A minibinder against a Lactobacillales transposase

The binder covers an exposed β-strand of the target, a transposase from Lactobacillales, along with the loops at either end. This surface offers backbone groups for pairing, aromatic and aliphatic side chains, and charges of both signs. In the 70-residue starting design, the binder's fourth strand runs along the target strand, and the helix that follows lies over one end of it.

Target sequence: MFPNINEMKIYLVCGKTDLRKGIDGLAALVLENFDLDVYDNAIFLFCGTRADRFKALYWDKTGFVLYYKRIDNGHFQWPRKQNEVCNLRPSQLRRLLSGLAIEEKKTIKPGTKGILF

Starting binder: MNPYDAVFNKGERLLDRATGDIVEVVEVFNPGTRDAEYRVERFRNGRLIATEEYSANLARDLQYQLERVQ

Predicted complex (target, then binder):
Amino acid sequence: MFPNINEMKIYLVCGKTDLRKGIDGLAALVLENFDLDVYDNAIFLFCGTRADRFKALYWDKTGFVLYYKRIDNGHFQWPRKQNEVCNLRPSQLRRLLSGLAIEEKKTIKPGTKGILF
Amino acid sequence: MNPYDAVFNKGERLLDRATGDIVEVVEVFNPGTRDAEYRVERFRNGRLIATEEYSANLARDLQYQLERVQ
Repeated sequence: MFPNINEMKIYLVCGKTDLRKGIDGLAALVLENFDLDVYDNAIFLFCGTRADRFKALYWDKTGFVLYYKRIDNGHFQWPRKQNEVCNLRPSQLRRLLSGLAIEEKKTIKPGTKGILF
Repeated sequence: MNPYDAVFNKGERLLDRATGDIVEVVEVFNPGTRDAEYRVERFRNGRLIATEEYSANLARDLQYQLERVQ
């Protein structure tokens, strides 16, 4: 499992990402497309073109950590709106990674009030 | 000692103490470098449930959770 996500910013990159990208490619994608700091106690998650796989990227105190997972049966219910980043609560991430929707829709809706993506 | 020396070797079977799953190392890429990666297959109750890949520093952190059983 990931490090202590309760103390990290959790960014879900919505839509499809080319998972052939490695650490440098994914870090550049975050900076260039979303102007987010990959070094600032944050974990970034990217779904492949098939929704059975994802990569997670974060900086620890010694370097970048990259994790890849492809589930053998099933798929992740990843938000599909391309070119958006969602800031998730830990509970939402756990639901997503269990194959559930990040279903507290009142916290993630297009055009909702407040600071949501 | 090189901090990226191989943590796991191809063919090793590991018990994941957090889940009880068996993790089998199926490939090690670029061993002994900072670009080393470990491809593993995860089994639960004898069934393949996932393929995972770990960067070198992730594998180093996981060596205290993944215990050799063979």

The structures and all effects on binding come from prediction, so they are plausible estimates and not measurements. Each trial makes replacements in the reference, meaning the best design so far, and is compared with it.

1. T51S+E53D changes the binder's pairing strand. T51 hydrogen-bonds to the target's R70 through both backbone and side chain, while E53 pairs with the backbone of the target's Y68 and rests against that residue. Carrying T51S+E53D, the binder is predicted to interact far more weakly than the reference. No reliable placement emerges. Both new residues are smaller and less inclined to form strands, which may loosen the pairing.

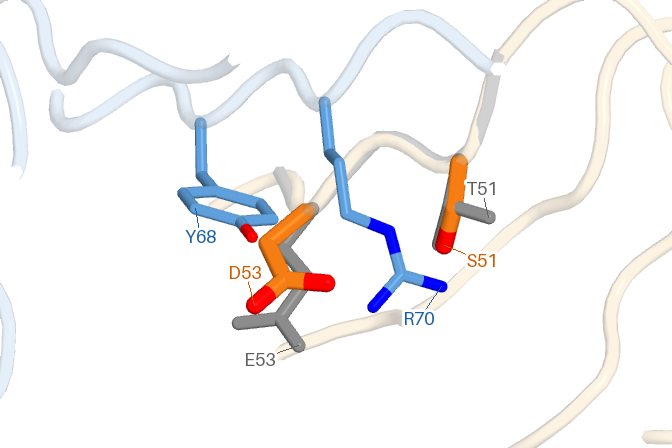
E53D and T51S overlaid on the reference pose near target Y68 and R70, with old side chains gray, new ones orange and target residues blue. Dashes in these pictures mark polar contacts in a single prediction; a bond that most other predictions lack is treated as absent in the text.

2. N57F+D61Q+Q65R changes the binder's helix. N57 hydrogen-bonds to the backbone of target F64 and touches target V65, D61 sits near the like-charged target D60, and Q65 has no lasting contact. Against the target, this variant is predicted to perform much worse. Its position is uncertain. Phenylalanine cannot make the asparagine's hydrogen bond, a possible cause, though the three replacements are not separated.

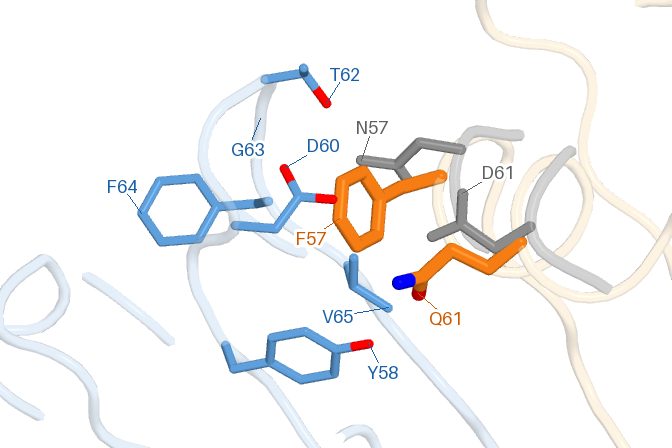
N57F and D61Q overlaid on the reference pose near target D60, F64 and V65.

3. L48Y+E52G replaces a leucine lying against target D72 and a glutamate that hydrogen-bonds to target Y67 and rests on Y67 and K69. In this variant, predicted recognition of the target is far poorer. The binder finds no dependable pose. Glycine gives up those side-chain contacts and probably makes the strand too flexible; the tyrosine's share is unknown.

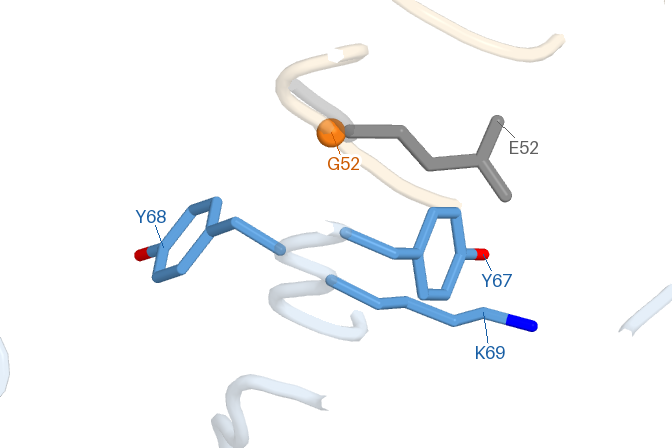
E52G overlaid on the reference pose beside target Y67, Y68 and K69.

4. A50V+E52Q+D61V alters the binder's contacts with target K69 (A50 and E52) and Y67 (E52), and removes the charge near target D60. With these replacements, the binder is expected to hold the target far more loosely. The new contacts cannot be read with confidence. Valine may crowd K69, and glutamine lacks the negative charge that could complement that lysine.

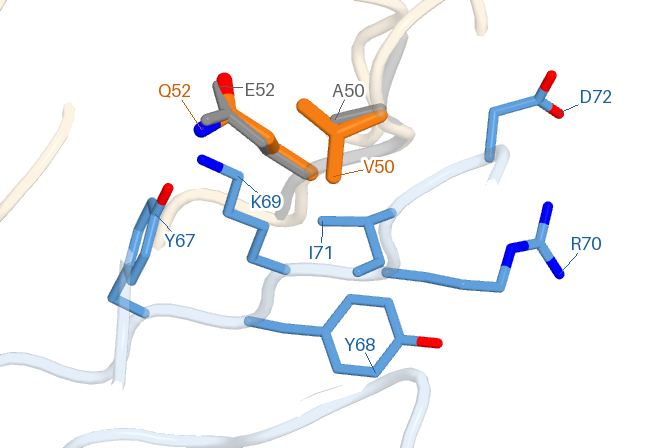
E52Q and A50V overlaid on the reference pose near target Y67 and K69.

5. A50V+D61H again enlarges the alanine against target K69 and replaces the aspartate near target D60, this time keeping E52. The modelled interaction is much weaker than that of the reference. No settled complex results. The setback therefore needs no change at E52, but either remaining replacement could be responsible.

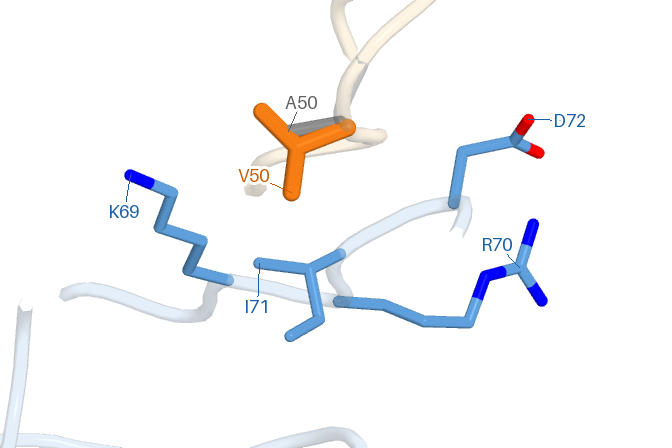
A50V overlaid on the reference pose near target K69 through D72.

6. I49V+N57Q+L58I makes three conservative replacements. I49 pairs with the backbone of target D72, N57 bonds to that of target F64, and L58 lies against target V65 and Y67. The variant is predicted to perform far worse. Its placement is unreliable. Shape may matter here, since glutamine moves the amide outward and isoleucine branches closer to the helix backbone than leucine does.

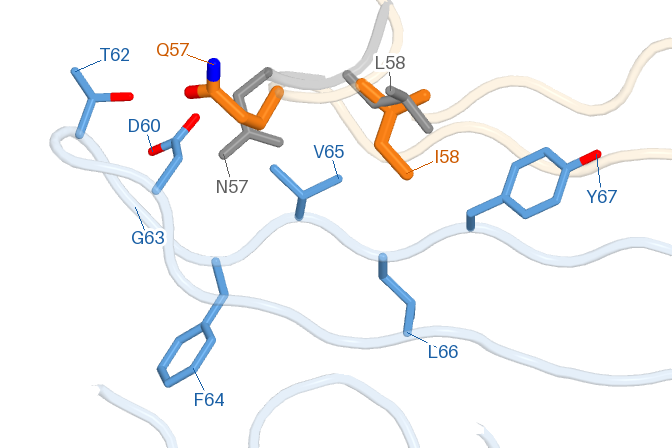
N57Q and L58I overlaid on the reference pose near target F64, V65 and Y67.

7. A50V+E52M+L58Y changes binder residues that together cover target V65, Y67 and K69. Computed recognition is much poorer. No clear binding mode appears. Methionine cannot reproduce the glutamate's hydrogen bond to Y67, and tyrosine may be too bulky for the leucine's place, so extra hydrophobic surface is apparently not enough.

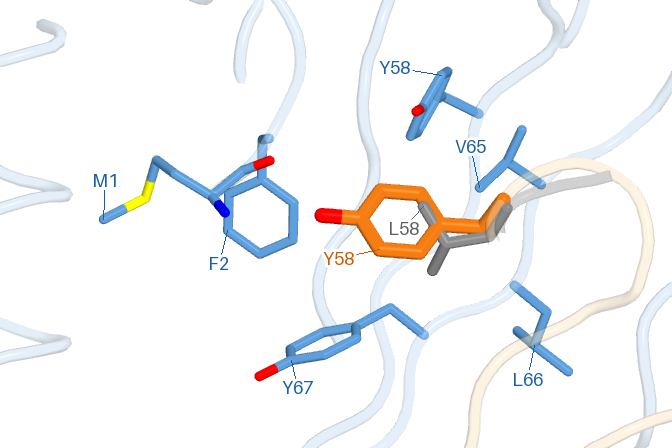
L58Y overlaid on the reference pose near target Y58, V65 and Y67.

8. T51Q+E53F puts larger side chains on the binder positions paired with target R70 and Y68. This binder is expected to bind far more loosely than the reference. Its pose is unresolved. Phenylalanine could in principle stack with Y68, but any such gain may be outweighed by the loss of T51's hydroxyl or of E53's charge near R70.

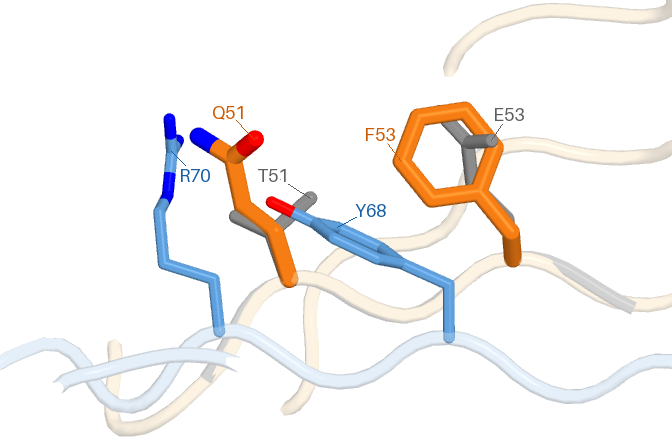
E53F and T51Q overlaid on the reference pose beside target Y68 and R70.

9. T51E+S55V replaces the threonine bonded to target R70 and a serine that touches target L66 and bonds to its backbone through both main chain and side chain. Carrying this pair, the binder forms a much weaker predicted interaction. No salt bridge to R70 can be established, because the placement is doubtful. Valine's inability to hydrogen-bond through its side chain may contribute.

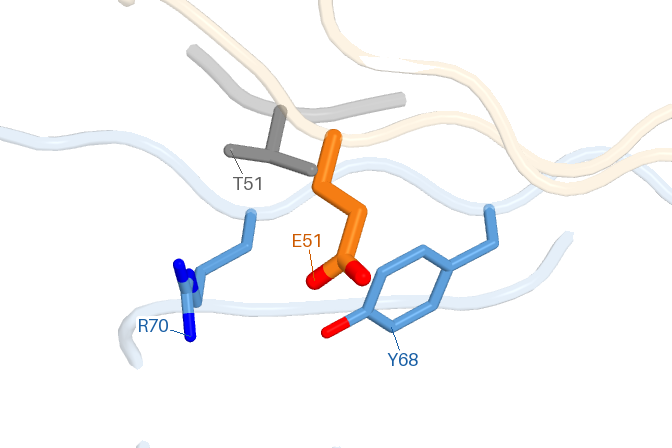
T51E shown with target Y68 and R70.

10. L48I+L58N replaces the binder leucines against target D72 and against target V65 and Y67. The variant performs far worse in the prediction. It has no trustworthy pose. A short polar asparagine probably covers V65 and Y67 poorly, although L48I cannot be excluded as a cause.

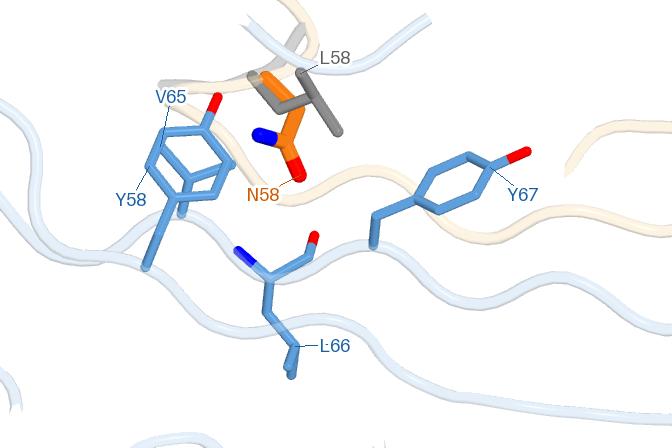
L58N overlaid on the reference pose near target Y58, V65 and Y67.

11. T51I+E53F+N57Y puts bulkier, less polar residues where the binder meets target R70, Y68 and the F64 backbone. Predicted recognition is far poorer. The binder's position is again undetermined. Losing the side-chain hydrogen bonds of T51 and N57 is a plausible explanation.

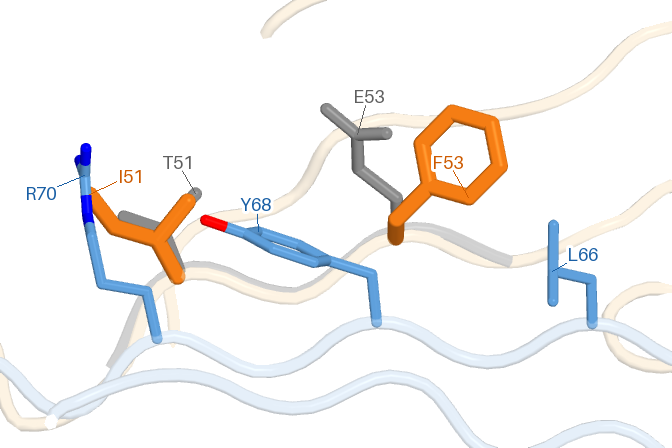
T51I and E53F overlaid on the reference pose near target L66, Y68 and R70.

12. T51V+E53S+L58V changes the binder residues facing target R70, Y68 and the V65/Y67 patch. Binding is expected to be much looser. The modelled arrangement is too uncertain to interpret. Valine keeps threonine's shape without its hydroxyl, and the other two replacements shorten side chains, probably leaving the target less well covered.

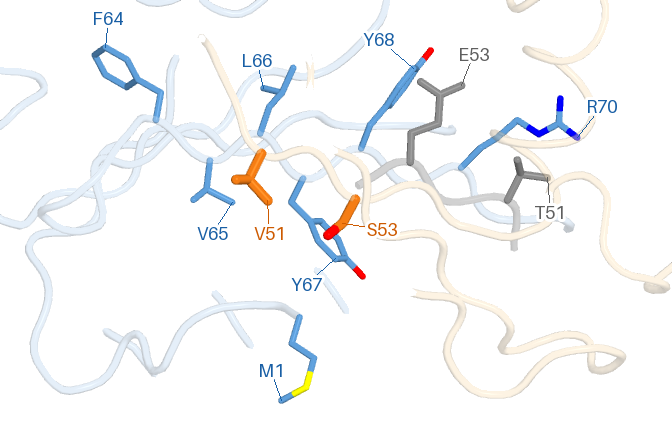
E53S and T51V shown with the target strand around Y68 and R70.

13. S55N+Q65R replaces the serine bonded to the backbone of target L66 and a helix glutamine with no lasting contact. Carrying S55N+Q65R, the binder forms a stronger predicted interaction than the reference. N55 keeps the bonds to L66, adds one to the backbone of target F64, and touches target V65, which binder N57 no longer does. Binder R65 lies against the target's M1 and bonds to its backbone.

The longer polar side chains appear to reach groups that were out of range, though neither can be credited alone. Q65R is evidently tolerable in this setting, which makes it a less likely culprit in trial 2. Both replacements are carried into the new reference.

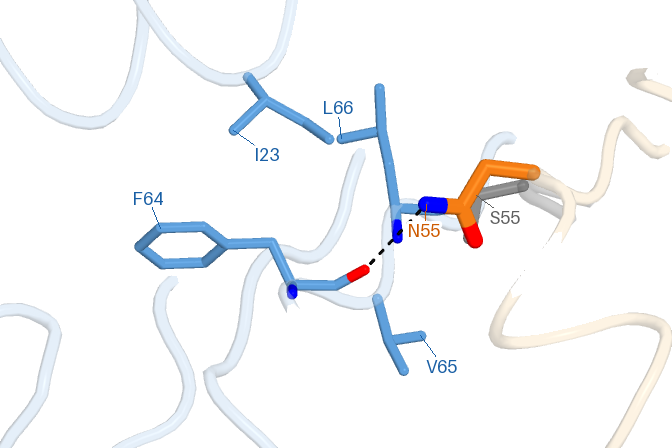
S55N shown with target I23, F64, V65 and L66.

14. E53D+N55F+L62N replaces the glutamate against target Y68, the asparagine bonded to the target's F64 and L66 backbone, and a helix leucine touching target M1. The variant is predicted to perform much worse than the new reference. No credible pose remains. Like valine earlier, phenylalanine at 55 offers no side-chain hydrogen bond, while the other replacements may weaken packing.

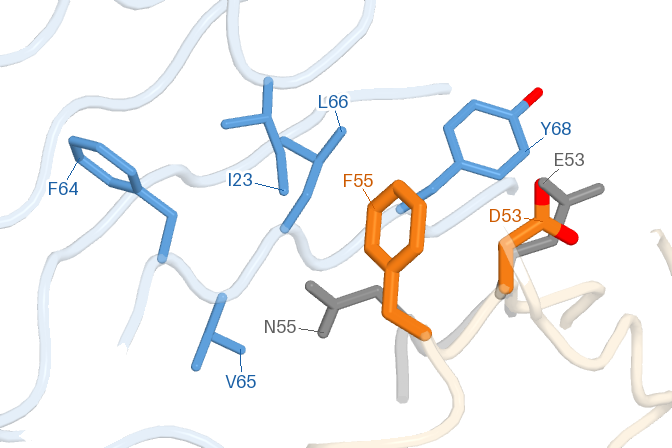
N55F and E53D shown with target F64, L66 and Y68.

15. N45D+N57F changes a binder loop residue with no regular target contact and the asparagine bonded to the backbone of target F64. Computed recognition is far poorer. The binder cannot be placed reliably. N57F is the likelier cause, since it removes a direct bond and every variant replacing N57 has fared badly, although it is never tested alone.

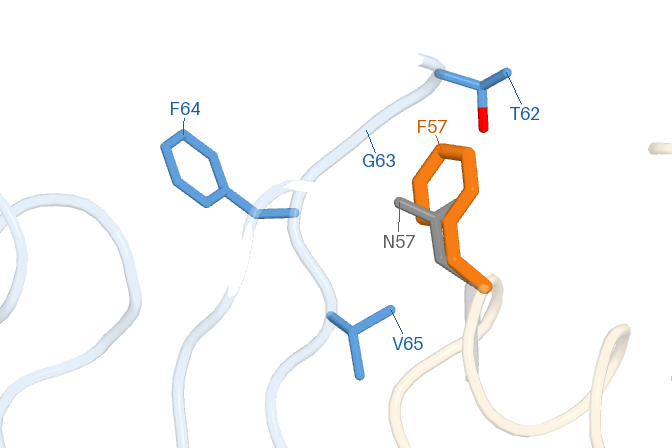
N57F overlaid on the reference pose near target T62 through V65.

16. E37V+D61Q+V69I replaces the binder aspartate near target D60, plus residues in the binder's third and fifth strands that make no steady target contact. This binder is expected to bind more tightly than the reference. Q61 now hydrogen-bonds to target D60, and binder N57 gains bonds to D60 and the backbone of target G63. Binder R65 loses its bond to M1 but still touches it, and V37 and I69 make no lasting contact.

Exchanging repulsion for a hydrogen bond is the likely reason, though the strand replacements could help indirectly. D61Q also appears in trial 2, where N57F may have masked any benefit. All three replacements are kept.

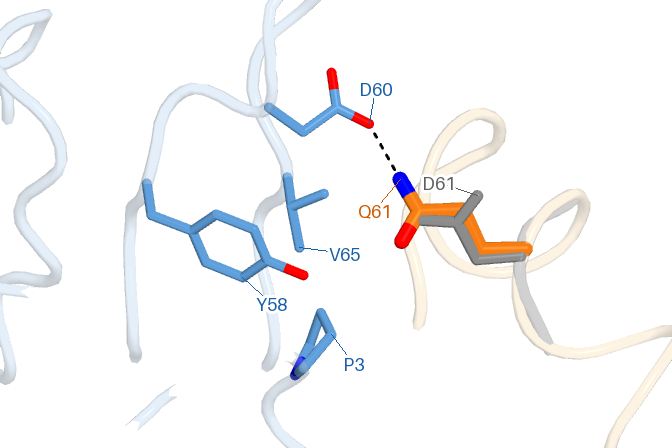
D61Q shown with target P3, Y58, D60 and V65.

The best design overall carries E37V+S55N+D61Q+Q65R+V69I. It has a confidently modelled interface and is predicted to bind far better than the starting design.

Final binder: MNPYDAVFNKGERLLDRATGDIVEVVEVFNPGTRDAVYRVERFRNGRLIATEEYNANLARQLQYRLERIQ

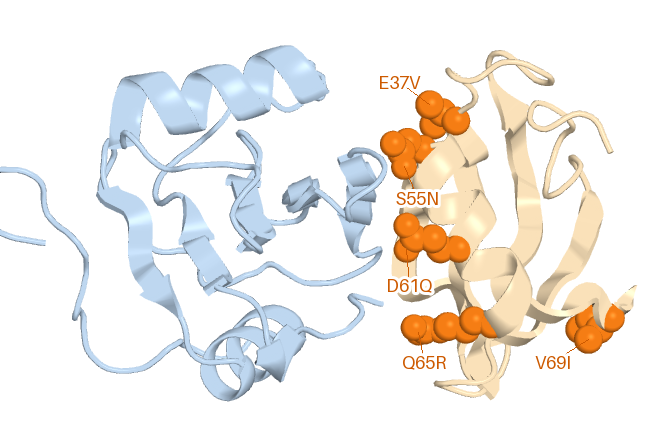
The final complex, with the target pale blue, the binder pale orange and side chains that differ from the start as orange spheres.

The predictions favor a binder strand that pairs through I49, T51, E53 and N55 with the backbone of target D72, R70, Y68 and L66. Along it they favor the original side chains: a small A50 against target K69, a strand-forming T51, an acidic E52 bonding to target Y67, and a long E53 against target Y68. Binder Y54 and L58 supply nonpolar cover for target Y67, with L58 also covering V65.

Where the strand meets the helix, the preferred side chains are amides: N55 and N57 for the target's exposed backbone, and Q61 for its D60. Binder L62 and R65 cover target M1. The predictions argue against a negative charge facing D60, aromatic or aliphatic replacements at 55 and 57, glycine in the pairing strand, and reshaping L58. Because every trial combines replacements, these preferences at individual positions remain inferences.